# Designing a minibinder for an Xre/MbcA/ParS-like toxin-binding domain

The target is the antitoxin Xre/MbcA/ParS-like toxin-binding domain-containing protein from Variovorax.

Target sequence: MQADARQAVMSSGHWLGVAEVATLARCTQAEASAQTIQWERAGRIFAIETEQGHLFPDYGFDPDNGYRPRASLKRVLDVFCGSKTAWGMAYWFMSINSYLGGRRPQDVLLADPDRVVLAARDEIQGVLHG

Starting minibinder: MSFRLGDLRVFDVYPKEVDGRAYLVVKFSFKGELYNFQFRIEDGSAFETLDEEDVAALFESSEDARYIWEGLKEFLRLLLQ

A model of the two together, with the target as the first chain:
């Protein structure tokens, strides 16, 4: 992913380190670190690697459920199932998307997760390789 | 592949086919915002899959919308030759 695309991803979203997750979830940094590792392993969240560290997308957490990962995020990540890198998924979630009528997947995820799942399926469907 | 026209920068373009219909996916940025647009391809020409009103609503001004739209159409025209 080119530097310009990564810069746009960082500027168009809100990214959380483990310390910020701990603050939001009202737990210790050790607890947040252990939880986020487990959640990544289980495919419930993803993280990008940056100069500022290992960062999680804010739209992946549910403030109404103790800042645990949203179940809807896992549904989308299951569709991608390794077909995109963490940065590729970050780009996709942050991008204004024509399949979603000019909305970002991250902005639709809360209100209409079924449509985001359909958009993810559309993203990987029928791609032609030369 | 990359293409730049002022604030418009295309990062990636790739083809796909869904239900017998061909598309080009274009991933680009404009003024710090990221876009993932699909264009339907028919007879060597590209057509926007969003209507004009939806495209116009994405940008702060009609000048920006026109700039992006004309820039992408020219890019796709050259690519499809």
């Amino acid at each position: 992913m080119q530097a310009d695309a990564r810069q746009a991803v960082m500027s168009s979203g809100h990214w959380l380190g483990v310390a910020e997750v701990a603050t939001l979830a009202r737990c210790t940094q050790a607890e947040a670190s252990a939880q986020t590792i487990q959640w990544e392993r289980a495919g419930r969240i993803f993280a990008i690697e940056t100069e500022q560290g290992h960062l999680f997308p804010d739209y992946g957490f549910d403030p109404d459920n103790g800042y645990r990962p949203r179940a809807s995020l896992k549904r989308v990540l299951d569709v991608f199932c390794g077909s995109k890198t963490a940065w590729g998924m970050a780009y996709w979630f942050m991008s204004i998307n024509s399949y979603l009528g000019g909305r970002r997947p991250q902005d639709v995820l809360l209100a209409d997760p079924d449509r985001v799942v359909l958009a993810a399926r559309d993203e990987i469907q029928g791609v032609l390789h030369g | 592949m990359s293409f730049r026209l002022g604030d418009l920068r295309v990062f990636d373009v790739y083809p796909k086919e869904v239900d017998g219909r061909a598309y080009l996916v274009v991933k680009f940025s404009f003024k710090g915002e990221l876009y993932n647009f699909q264009f339907r391809i028919e007879d060597g020409s590209a057509f926007e899959t969003l209507d004009e009103e939806d495209v116009a609503a994405l940008f702060e001004s009609s000048e920006d919308a026109r700039y992006i739209w004309e820039g992408l159409k020219e890019f796709l025209r050259l690519l499809l030759q």

The structures and binding outcomes described here are all computed inferences; none has been measured.

## Strand 4 and its neighbors

Problem: The starting design is the first parent sequence. What does round 1 do by combining Phe28Leu in strand 3, Glu33Leu and Tyr35Phe in strand 4, and Leu50Ile in the loop that follows?

Solution: The variant is predicted to bind more weakly, so the parent sequence stays. The binder's Glu33 forms a salt bridge with the target's Arg104, and Leu33 has no steady contact. Phe35 still packs on Ile96, but the backbone hydrogen bonds from positions 28 and 35 to Tyr91 are gone. Ile50 keeps its packing on Ser98 and Gly101. A likely factor is that leucine has no charge to offer Arg104.

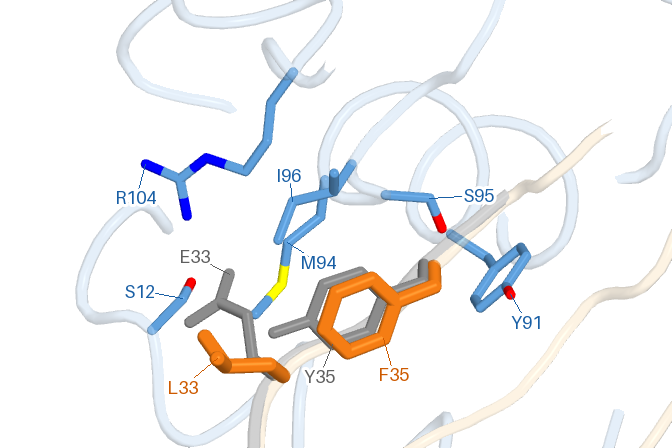
Close-up of Tyr35Phe and Glu33Leu, with old side chains gray, new ones orange, and target residues including Tyr91, Ile96 and Arg104 blue. These views use one predicted model apiece and draw its polar contacts as dashes; only those that persist from model to model count as bonds in the text.

Problem: Round 2 brings together Arg4Lys in strand 1, Pro15Ile in strand 2, Leu34Asn in strand 4 and Leu50Glu in the loop. How does the parent sequence take these edits?

Solution: Predicted affinity decreases sharply, and the parent sequence is kept. Leu34 packs on the target's Ala8, Val9, Tyr91 and Ser95; Asn34 holds Tyr91 and Ser95, adds Met94, and loses Ala8 and Val9. Glu50 gives up Ser98 and Gly101, while Ile15 keeps its contacts with Leu128. Lys4 gains nothing steady. Asparagine's polar side chain probably suits the greasy surface under position 34 less well, though the edits are not separated.

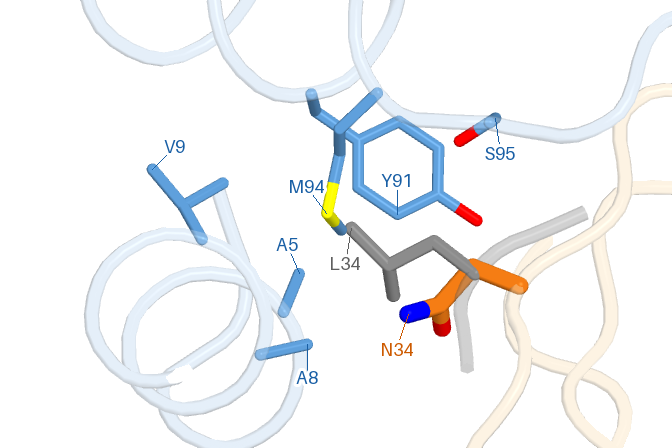
Close-up of Leu34Asn beside the target's Ala8, Val9, Tyr91, Met94 and Ser95.

Problem: In round 3 the edits are Tyr14Phe and Lys16Arg in strand 2, Phe28Glu in strand 3 and Tyr35Phe in strand 4. Can the parent sequence absorb all four?

Solution: This variant is predicted to bind far more weakly, and the parent sequence carries on unchanged. The model finds no reliable placement for it, so only the old contacts can be read. Tyr14 hydrogen-bonds to the target's Glu123 and packs on Val127; Lys16 forms a salt bridge with Asp122. Phenylalanine cannot make tyrosine's side-chain hydrogen bond, which may contribute. Arginine keeps the positive charge, so charge alone does not explain the result.

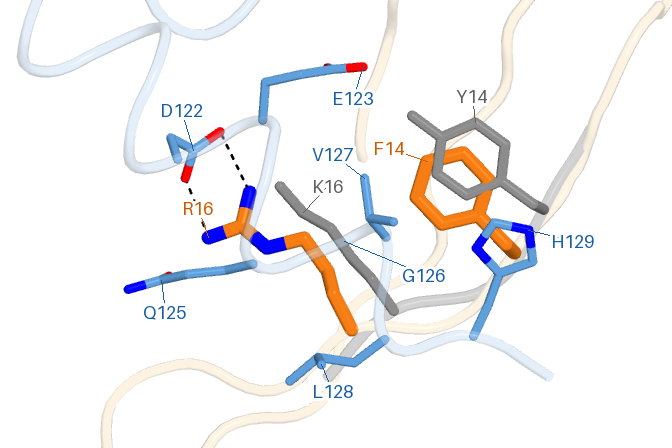
Close-up of Lys16Arg and Tyr14Phe near the target's Asp122, Glu123 and Val127.

## Strands 2 and 3 across Asp4 and Trp92

Problem: Round 4 joins Arg9Gln in strand 2, Lys27Tyr in strand 3 and Asp51Lys in a loop. What becomes of the interface when two positive charges leave it?

Solution: The trio is predicted to improve binding, and it becomes the new parent sequence, carrying Gln9, Tyr27 and Lys51. Lys27 has a salt bridge with the target's Glu123 but sits close to Lys84, a like charge. Tyr27 hydrogen-bonds to both and packs on Trp92 and Ser95. Gln9 trades a salt bridge with Asp4 for a hydrogen bond to that residue's backbone. Lys51 has no steady contact. Relief of the clash between like charges is a plausible reason, but the edits are untested apart.

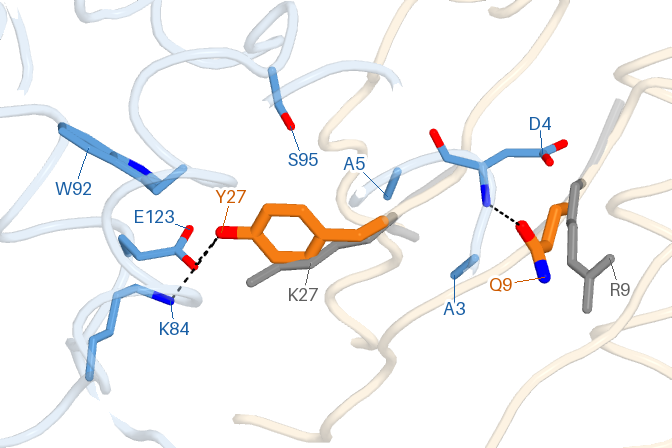
Close-up of Lys27Tyr and Arg9Gln beside the target's Asp4, Lys84, Trp92 and Glu123.

Problem: Round 5 places Arg4Glu in strand 1, Tyr27His in strand 3, and Tyr35Glu and Phe37Leu in strand 4. Does the new parent sequence tolerate them?

Solution: Predicted affinity falls by a large margin, and the parent sequence is retained. The variant has no dependable modelled pose. In the parent sequence, Arg4 forms a salt bridge with the target's Asp4, Tyr35 packs on Ile96, and Phe37 makes only slight contact with Ser98. Glutamate at position 4 would set a negative charge against a negative Asp4, a probable cost, but the share of each edit is unknown.

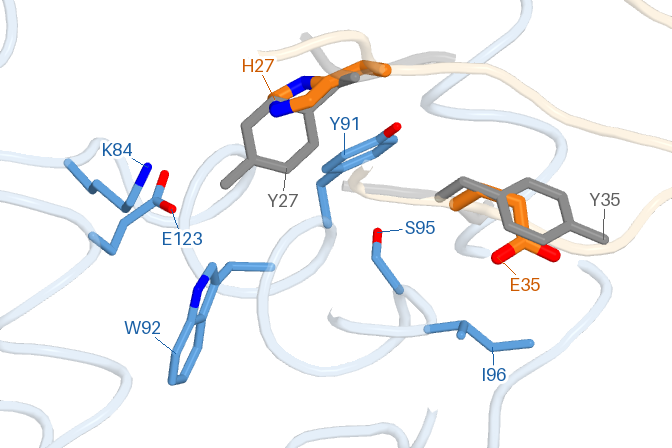
Close-up of Tyr27His and Tyr35Glu near the target's Lys84, Trp92, Ile96 and Glu123.

Problem: In round 6, Arg4Ile in strand 1 meets Gln9Leu, Phe11Met and Val18Lys in strand 2. What do three less polar or slimmer side chains and one new charge add up to?

Solution: They are predicted to impair binding, and the parent sequence holds. Ile4 loses the salt bridge with the target's Asp4, and Leu9 loses the hydrogen bond to that residue's backbone, keeping only a faint touch. Met11 still packs on Ala5 but no longer on Tyr91. Lys18 gains a salt bridge with Asp122 and keeps Gln125, which evidently does not make up the difference. Loss of polar partners for Asp4 is one likely reason.

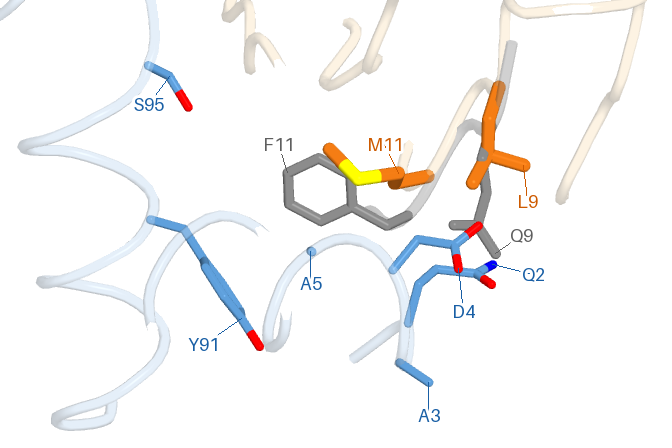
Close-up of Phe11Met and Gln9Leu beside the target's Asp4, Ala5 and Tyr91.

Problem: Round 7 tests Glu17Ser in strand 2 with Tyr27Phe and Ser29His in strand 3. How much depends on the hydroxyl of Tyr27?

Solution: Binding is predicted to be about the same, and the parent sequence is not replaced. Phe27 drops the hydrogen bonds to the target's Lys84 and Glu123 but still packs on Trp92 and Ser95. Ser17 keeps the backbone pairing with Gly126 while losing Leu128, and His29 now packs on Asp4. The aromatic ring may matter more than the hydroxyl at position 27, unless another edit is compensating.

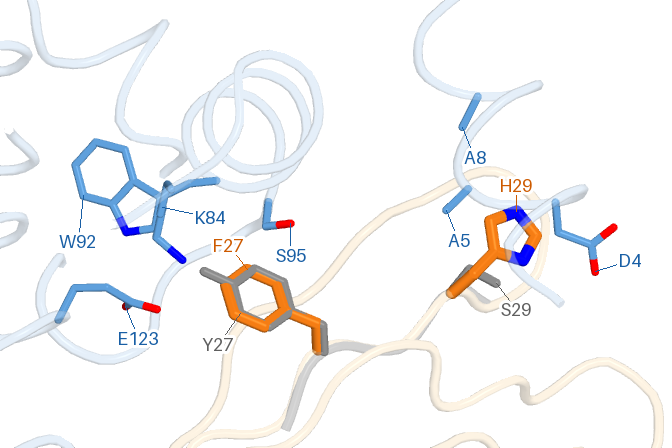
Close-up of Tyr27Phe and Ser29His near the target's Asp4, Lys84, Trp92 and Glu123.

## Leu34 and the edge at Leu128

Problem: Round 8 combines Pro15Asn, Lys16Glu and Glu17Tyr in strand 2 with Leu34Lys in strand 4. What follows from moving charge into and out of these places?

Solution: The variant is predicted to bind much more weakly, leaving the parent sequence in place. It has no trustworthy pose. Leu34 had packed on the target's Ala5, Ala8, Met94 and Ser95, Pro15 and Glu17 on Leu128, and Lys16 had paired with Asp122. Glu16 would face that aspartate with a like charge, and Lys34 would bring charge to a mostly nonpolar patch; either could hurt.

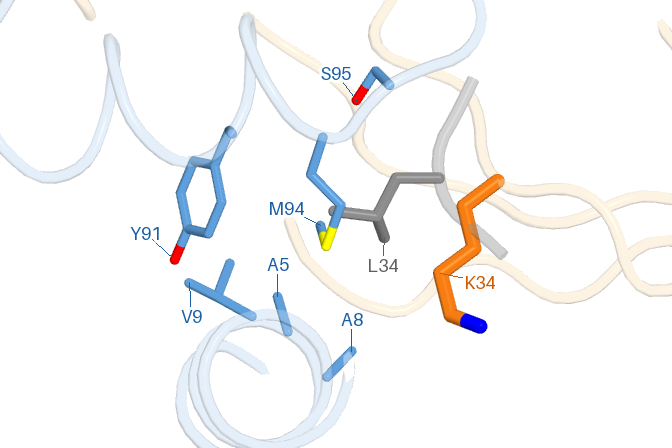
Close-up of Leu34Lys beside the target's Ala5, Ala8, Met94 and Ser95.

Problem: Round 9 sets Glu17Met in strand 2 and Ser29Lys in strand 3 alongside Glu33Asp and Leu34Arg in strand 4. Is a longer, charged side chain at position 34 acceptable?

Solution: A large drop in affinity is predicted, and the parent sequence remains. Again the modelled complex is too uncertain to give new contacts. The old ones include Glu33's salt bridge with the target's Arg104 and Leu34's packing on Ala5, Ala8, Met94 and Ser95. Aspartate keeps the charge of Glu33 on a shorter side chain, whereas arginine puts a charge where leucine was buried against nonpolar neighbors, the likelier problem.

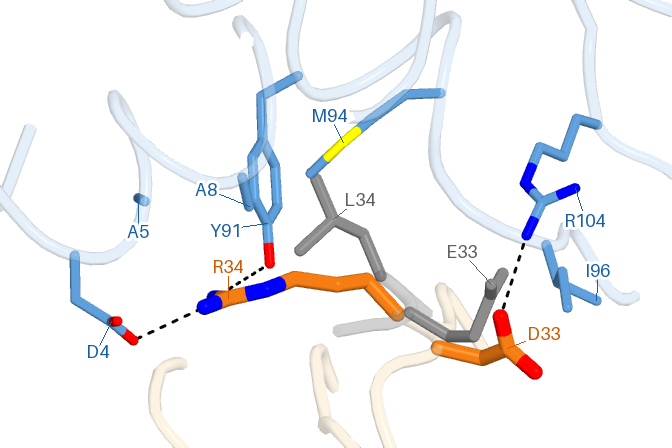
Close-up of Leu34Arg and Glu33Asp near the target's Ala5, Ala8, Met94 and Arg104.

Problem: Round 10 pairs Pro15Met and Glu17Asp in strand 2 with Leu34Asp in strand 4. Would a small acid serve at position 34?

Solution: Binding is predicted to be far weaker, so the parent sequence stands. This time the contacts are readable. Asp34 hydrogen-bonds to the target's Tyr91 and packs on it and Met94, but loses Ala5, Ala8 and Ser95. Met15 keeps its backbone pairing with Leu128 without the packing, and Asp17 keeps both of its contacts. Tyr27 also comes away from Trp92 and Ser95. The new hydrogen bond seems a poor exchange for lost nonpolar packing.

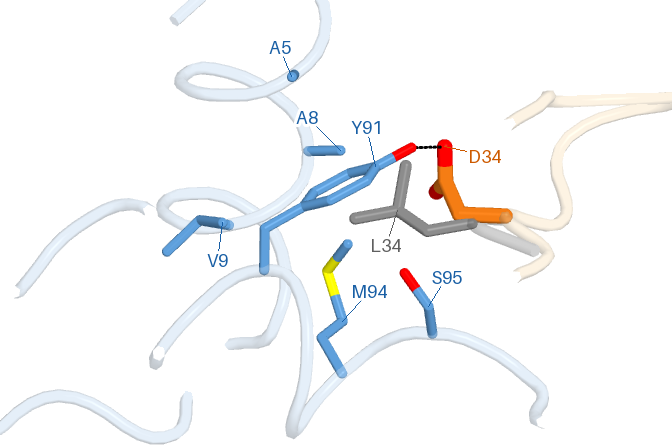
Close-up of Leu34Asp beside the target's Ala5, Ala8, Tyr91 and Met94.

## Helix 1 and the Ser98 to Gly101 loop

Problem: Round 11 gathers Met1Val at the start of the chain, Leu24Met in strand 3, Phe37Leu in strand 4 and Ala57Val in helix 1. Can edits mostly outside the contact surface matter?

Solution: Predicted affinity increases, and this variant becomes the parent sequence, adding Val1, Met24, Leu37 and Val57. Val57 packs on the target's Gly101, which Ala57 did not reach steadily. Positions 1 and 24 have no steady contact before or after, and Leu37 touches Ser98 as lightly as Phe37 did. The backbones of Asn36 and Gln38 gain hydrogen bonds to Ser98. Valine's larger side chain may help, but the contacts cannot assign the gain to one edit.

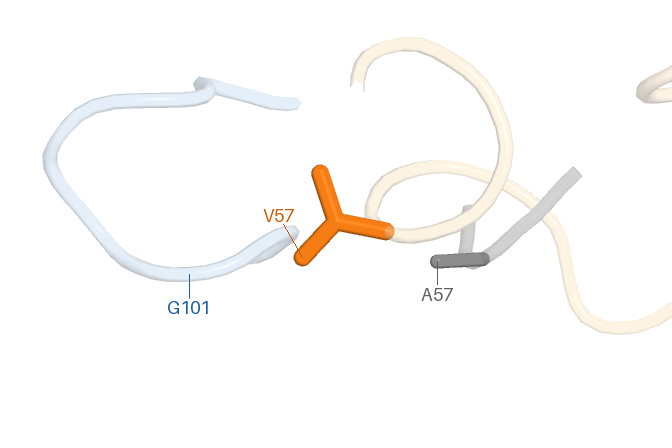
Close-up of Ala57Val beside the target's Gly101.

Problem: Round 12 applies Lys16Glu in strand 2, Tyr27Gln in strand 3, Gly32Ala in a loop and Leu58Ala in helix 1. What do a reversed charge and three changes of size do together?

Solution: They are predicted to weaken binding greatly, and the parent sequence persists. No pose is firm enough to interpret. Lys16 had a salt bridge with the target's Asp122, Tyr27 packed on Trp92 and bonded to Glu123, and Leu58 packed on Ile96. Glu16 would repel Asp122, a credible contributor. Glutamine lacks tyrosine's ring and alanine is smaller than leucine, so other losses are possible too.

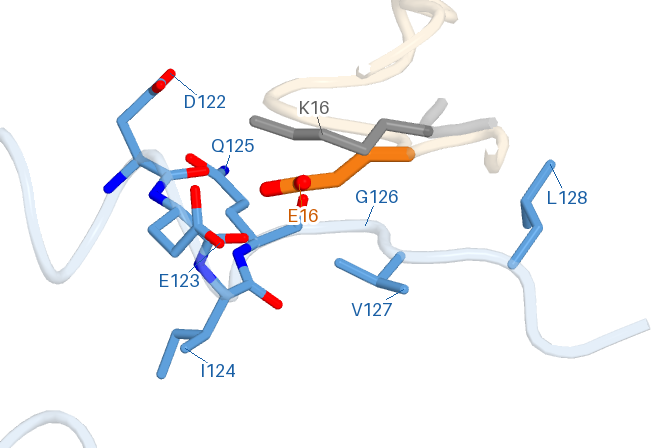
Close-up of Lys16Glu, with the variant laid onto the earlier design's pose, near the target's Asp122, Glu123 and Val127.

## Strand 2 from Phe11 to Lys16

Problem: Round 13 introduces tyrosine three times in strand 2, as Phe11Tyr, Pro15Tyr and Lys16Tyr, plus Gly32Ile in a loop. Is more aromatic surface useful here?

Solution: The variant is predicted to bind far more weakly, and the parent sequence is unchanged. Its modelled pose shifts. Tyr11 keeps the target's Ala5 and Tyr91 and bonds to Ser95, but Tyr15 loses Leu128, and Tyr16 swaps the salt bridge with Asp122 for contacts with Glu123 and Ile124. Tyr14 loses Glu123 and Val127. Tyrosine cannot replace lysine's positive charge, which may be part of the cause.

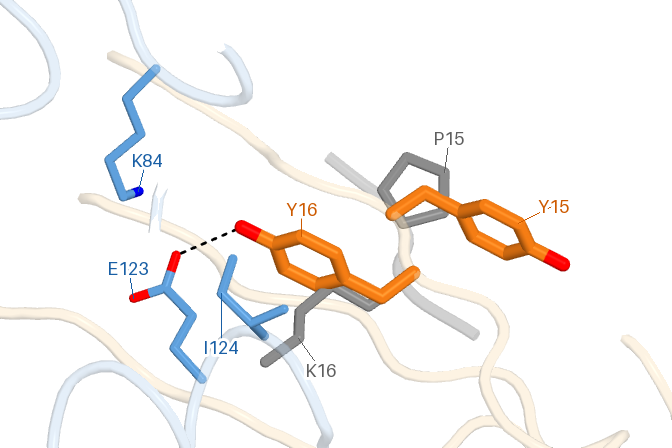
Close-up of Lys16Tyr and Pro15Tyr, with the old binder laid onto the new pose, near the target's Lys84, Glu123 and Ile124.

## Asn36, Tyr27 and the rest of strand 4

Problem: Round 14 changes three strand 4 positions, with Glu33His, Asn36Ser and Leu37Gln. How far can this strand's polar side chains be altered?

Solution: The result is predicted to impair binding, and the parent sequence is kept. His33 no longer pairs with the target's Arg104. Ser36 retains backbone pairing with Ile96 but loses Ser98 and the side-chain hydrogen bond to Glu123. Gln37 loses only a faint touch. Serine's shorter side chain may fail to reach Glu123, although the loss at position 33 could count as much.

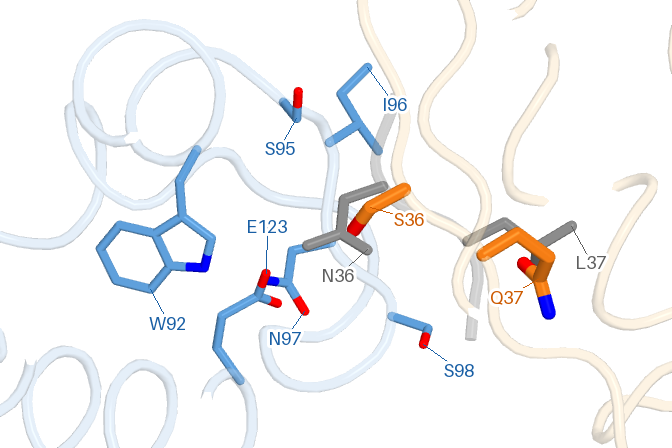
Close-up of Asn36Ser and Leu37Gln beside the target's Ile96, Ser98 and Glu123.

Problem: Round 15 has Phe11Met and Tyr14Phe in strand 2 and Tyr35Asp in strand 4. What is the effect of altering three aromatic positions at once?

Solution: Predicted affinity drops heavily, and the parent sequence stays. The variant's placement is unresolved. Phe11 had packed on the target's Gln2, Ala5 and Tyr91, Tyr14 had bonded to Glu123, and Tyr35 had packed on Ile96. A charged aspartate is a poor substitute for an aromatic ring against isoleucine, a possible reason among three.

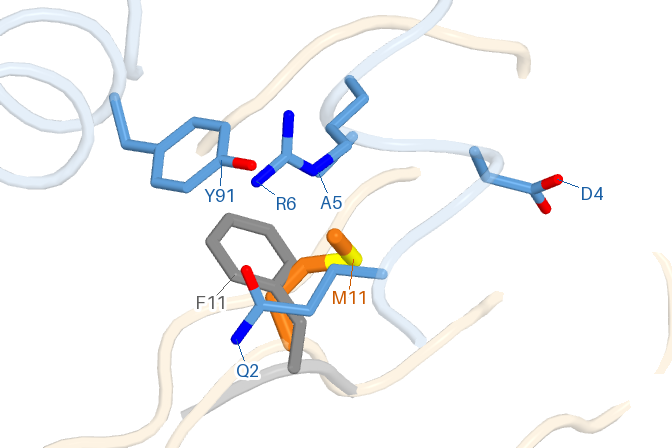
Close-up of Phe11Met, with the variant laid onto the earlier design's pose, near the target's Gln2, Ala5 and Tyr91.

Problem: Round 16 puts Glu17Asp and Val18Leu in strand 2 with Tyr27Met in strand 3 and Asn36Tyr in strand 4. Can a large ring at position 36 stand in for the one at 27?

Solution: The variant is predicted to bind more weakly, so the parent sequence remains. Tyr36 keeps its hydrogen bond to the target's Glu123 and adds packing on Trp92 and Asn97. Met27, however, leaves Trp92 and Glu123 for Tyr91, and Gln9 loses Asp4. Leu18 still packs on Gln125; Asp17 loses Leu128. Methionine offers neither a ring nor a hydroxyl, which may outweigh the additions at 36.

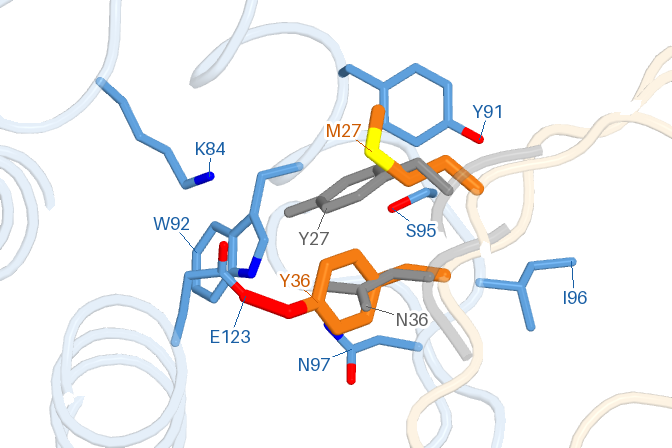
Close-up of Asn36Tyr and Tyr27Met beside the target's Tyr91, Trp92, Asn97 and Glu123.

Problem: Round 17 shortens Gln9Asn in strand 2, Asn36Ala in strand 4 and Leu58Ser in helix 1, while Val57Tyr enlarges the helix. Does the balance hold?

Solution: Binding is predicted to be much weaker, and the parent sequence is retained. Ala36 loses the side-chain bond to the target's Glu123 and the backbone links to Ser98. Asn9 packs on Asp4 without the hydrogen bond, Tyr57 no longer packs on Gly101, and Ser58 hardly meets Ile96. Alanine has no polar group to offer Glu123, one probable loss among several.

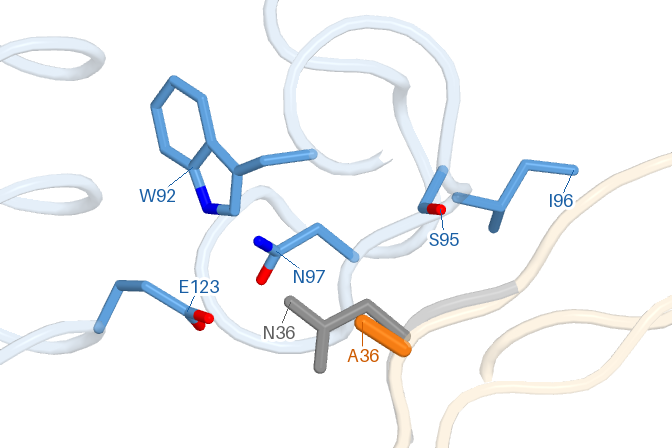
Close-up of Asn36Ala near the target's Trp92, Ile96, Asn97 and Glu123.

Problem: Round 18 tries Phe11Val in strand 2 with Tyr35Met and Leu37Gln in strand 4. Can smaller or more flexible side chains cover the same surface?

Solution: They are predicted to bind far more weakly, and the parent sequence is not displaced. Without a settled pose, the new contacts are unknown. Phe11 had packed on the target's Gln2, Ala5 and Tyr91, and Tyr35 on Ile96, while Leu37 made little contact. Valine is much smaller than phenylalanine and may leave part of that surface uncovered.

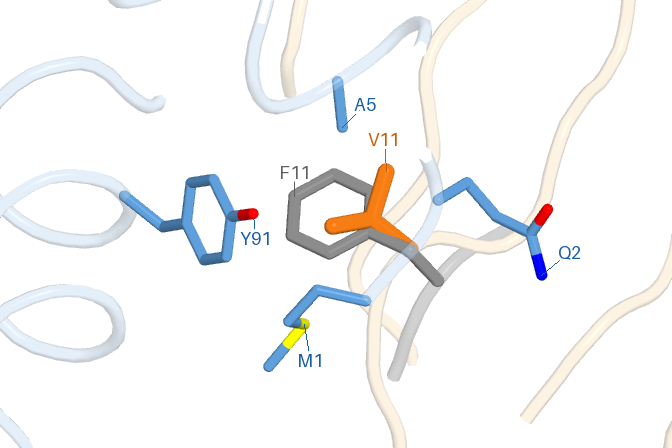
Close-up of Phe11Val beside the target's Met1, Gln2, Ala5 and Tyr91.

The best design overall is therefore the variant from round 11, predicted to bind far more tightly than the starting design.

Final design: VSFRLGDLQVFDVYPKEVDGRAYMVVYFSFKGELYNLQFRIEDGSAFETLKEEDVAVLFESSEDARYIWEGLKEFLRLLLQ

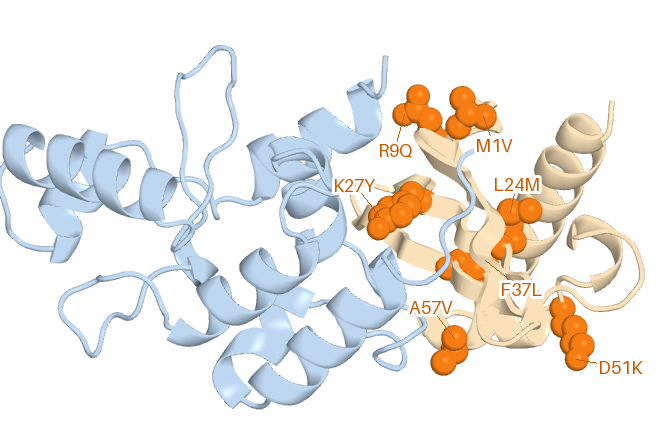
The whole final complex, with the target pale blue, the binder pale orange, and the side chains that differ from the start shown as orange spheres.

## What this target wants from a binder

The predictions favor a nonpolar residue at position 34, where leucine packs among Ala5, Ala8, Tyr91, Met94 and Ser95. Asparagine, lysine, arginine and aspartate all appear in much weaker variants, though always with other edits. Phenylalanine at 11 and tyrosine at 35 also look worth keeping, since every variant that changes them does worse.

Around the target's acidic Asp122 and Glu123, the predictions favor Lys16, Tyr14 and Asn36. Glutamate at 16 is best avoided, and even arginine is unproven there. Near Asp4, Arg4 and Gln9 supply polar partners, and Glu33 answers Arg104. At position 27, an aromatic ring is the safest choice: tyrosine arrives with a gain and phenylalanine roughly holds level, while histidine, glutamine and methionine accompany losses.

At the edge, Pro15 is best left alone, while position 17 is less clear, because serine there appears in a variant that holds level. In helix 1, Val57 and Leu58 are favored over the alternatives tried. Because the edits were made in groups, these remain leanings to test one at a time.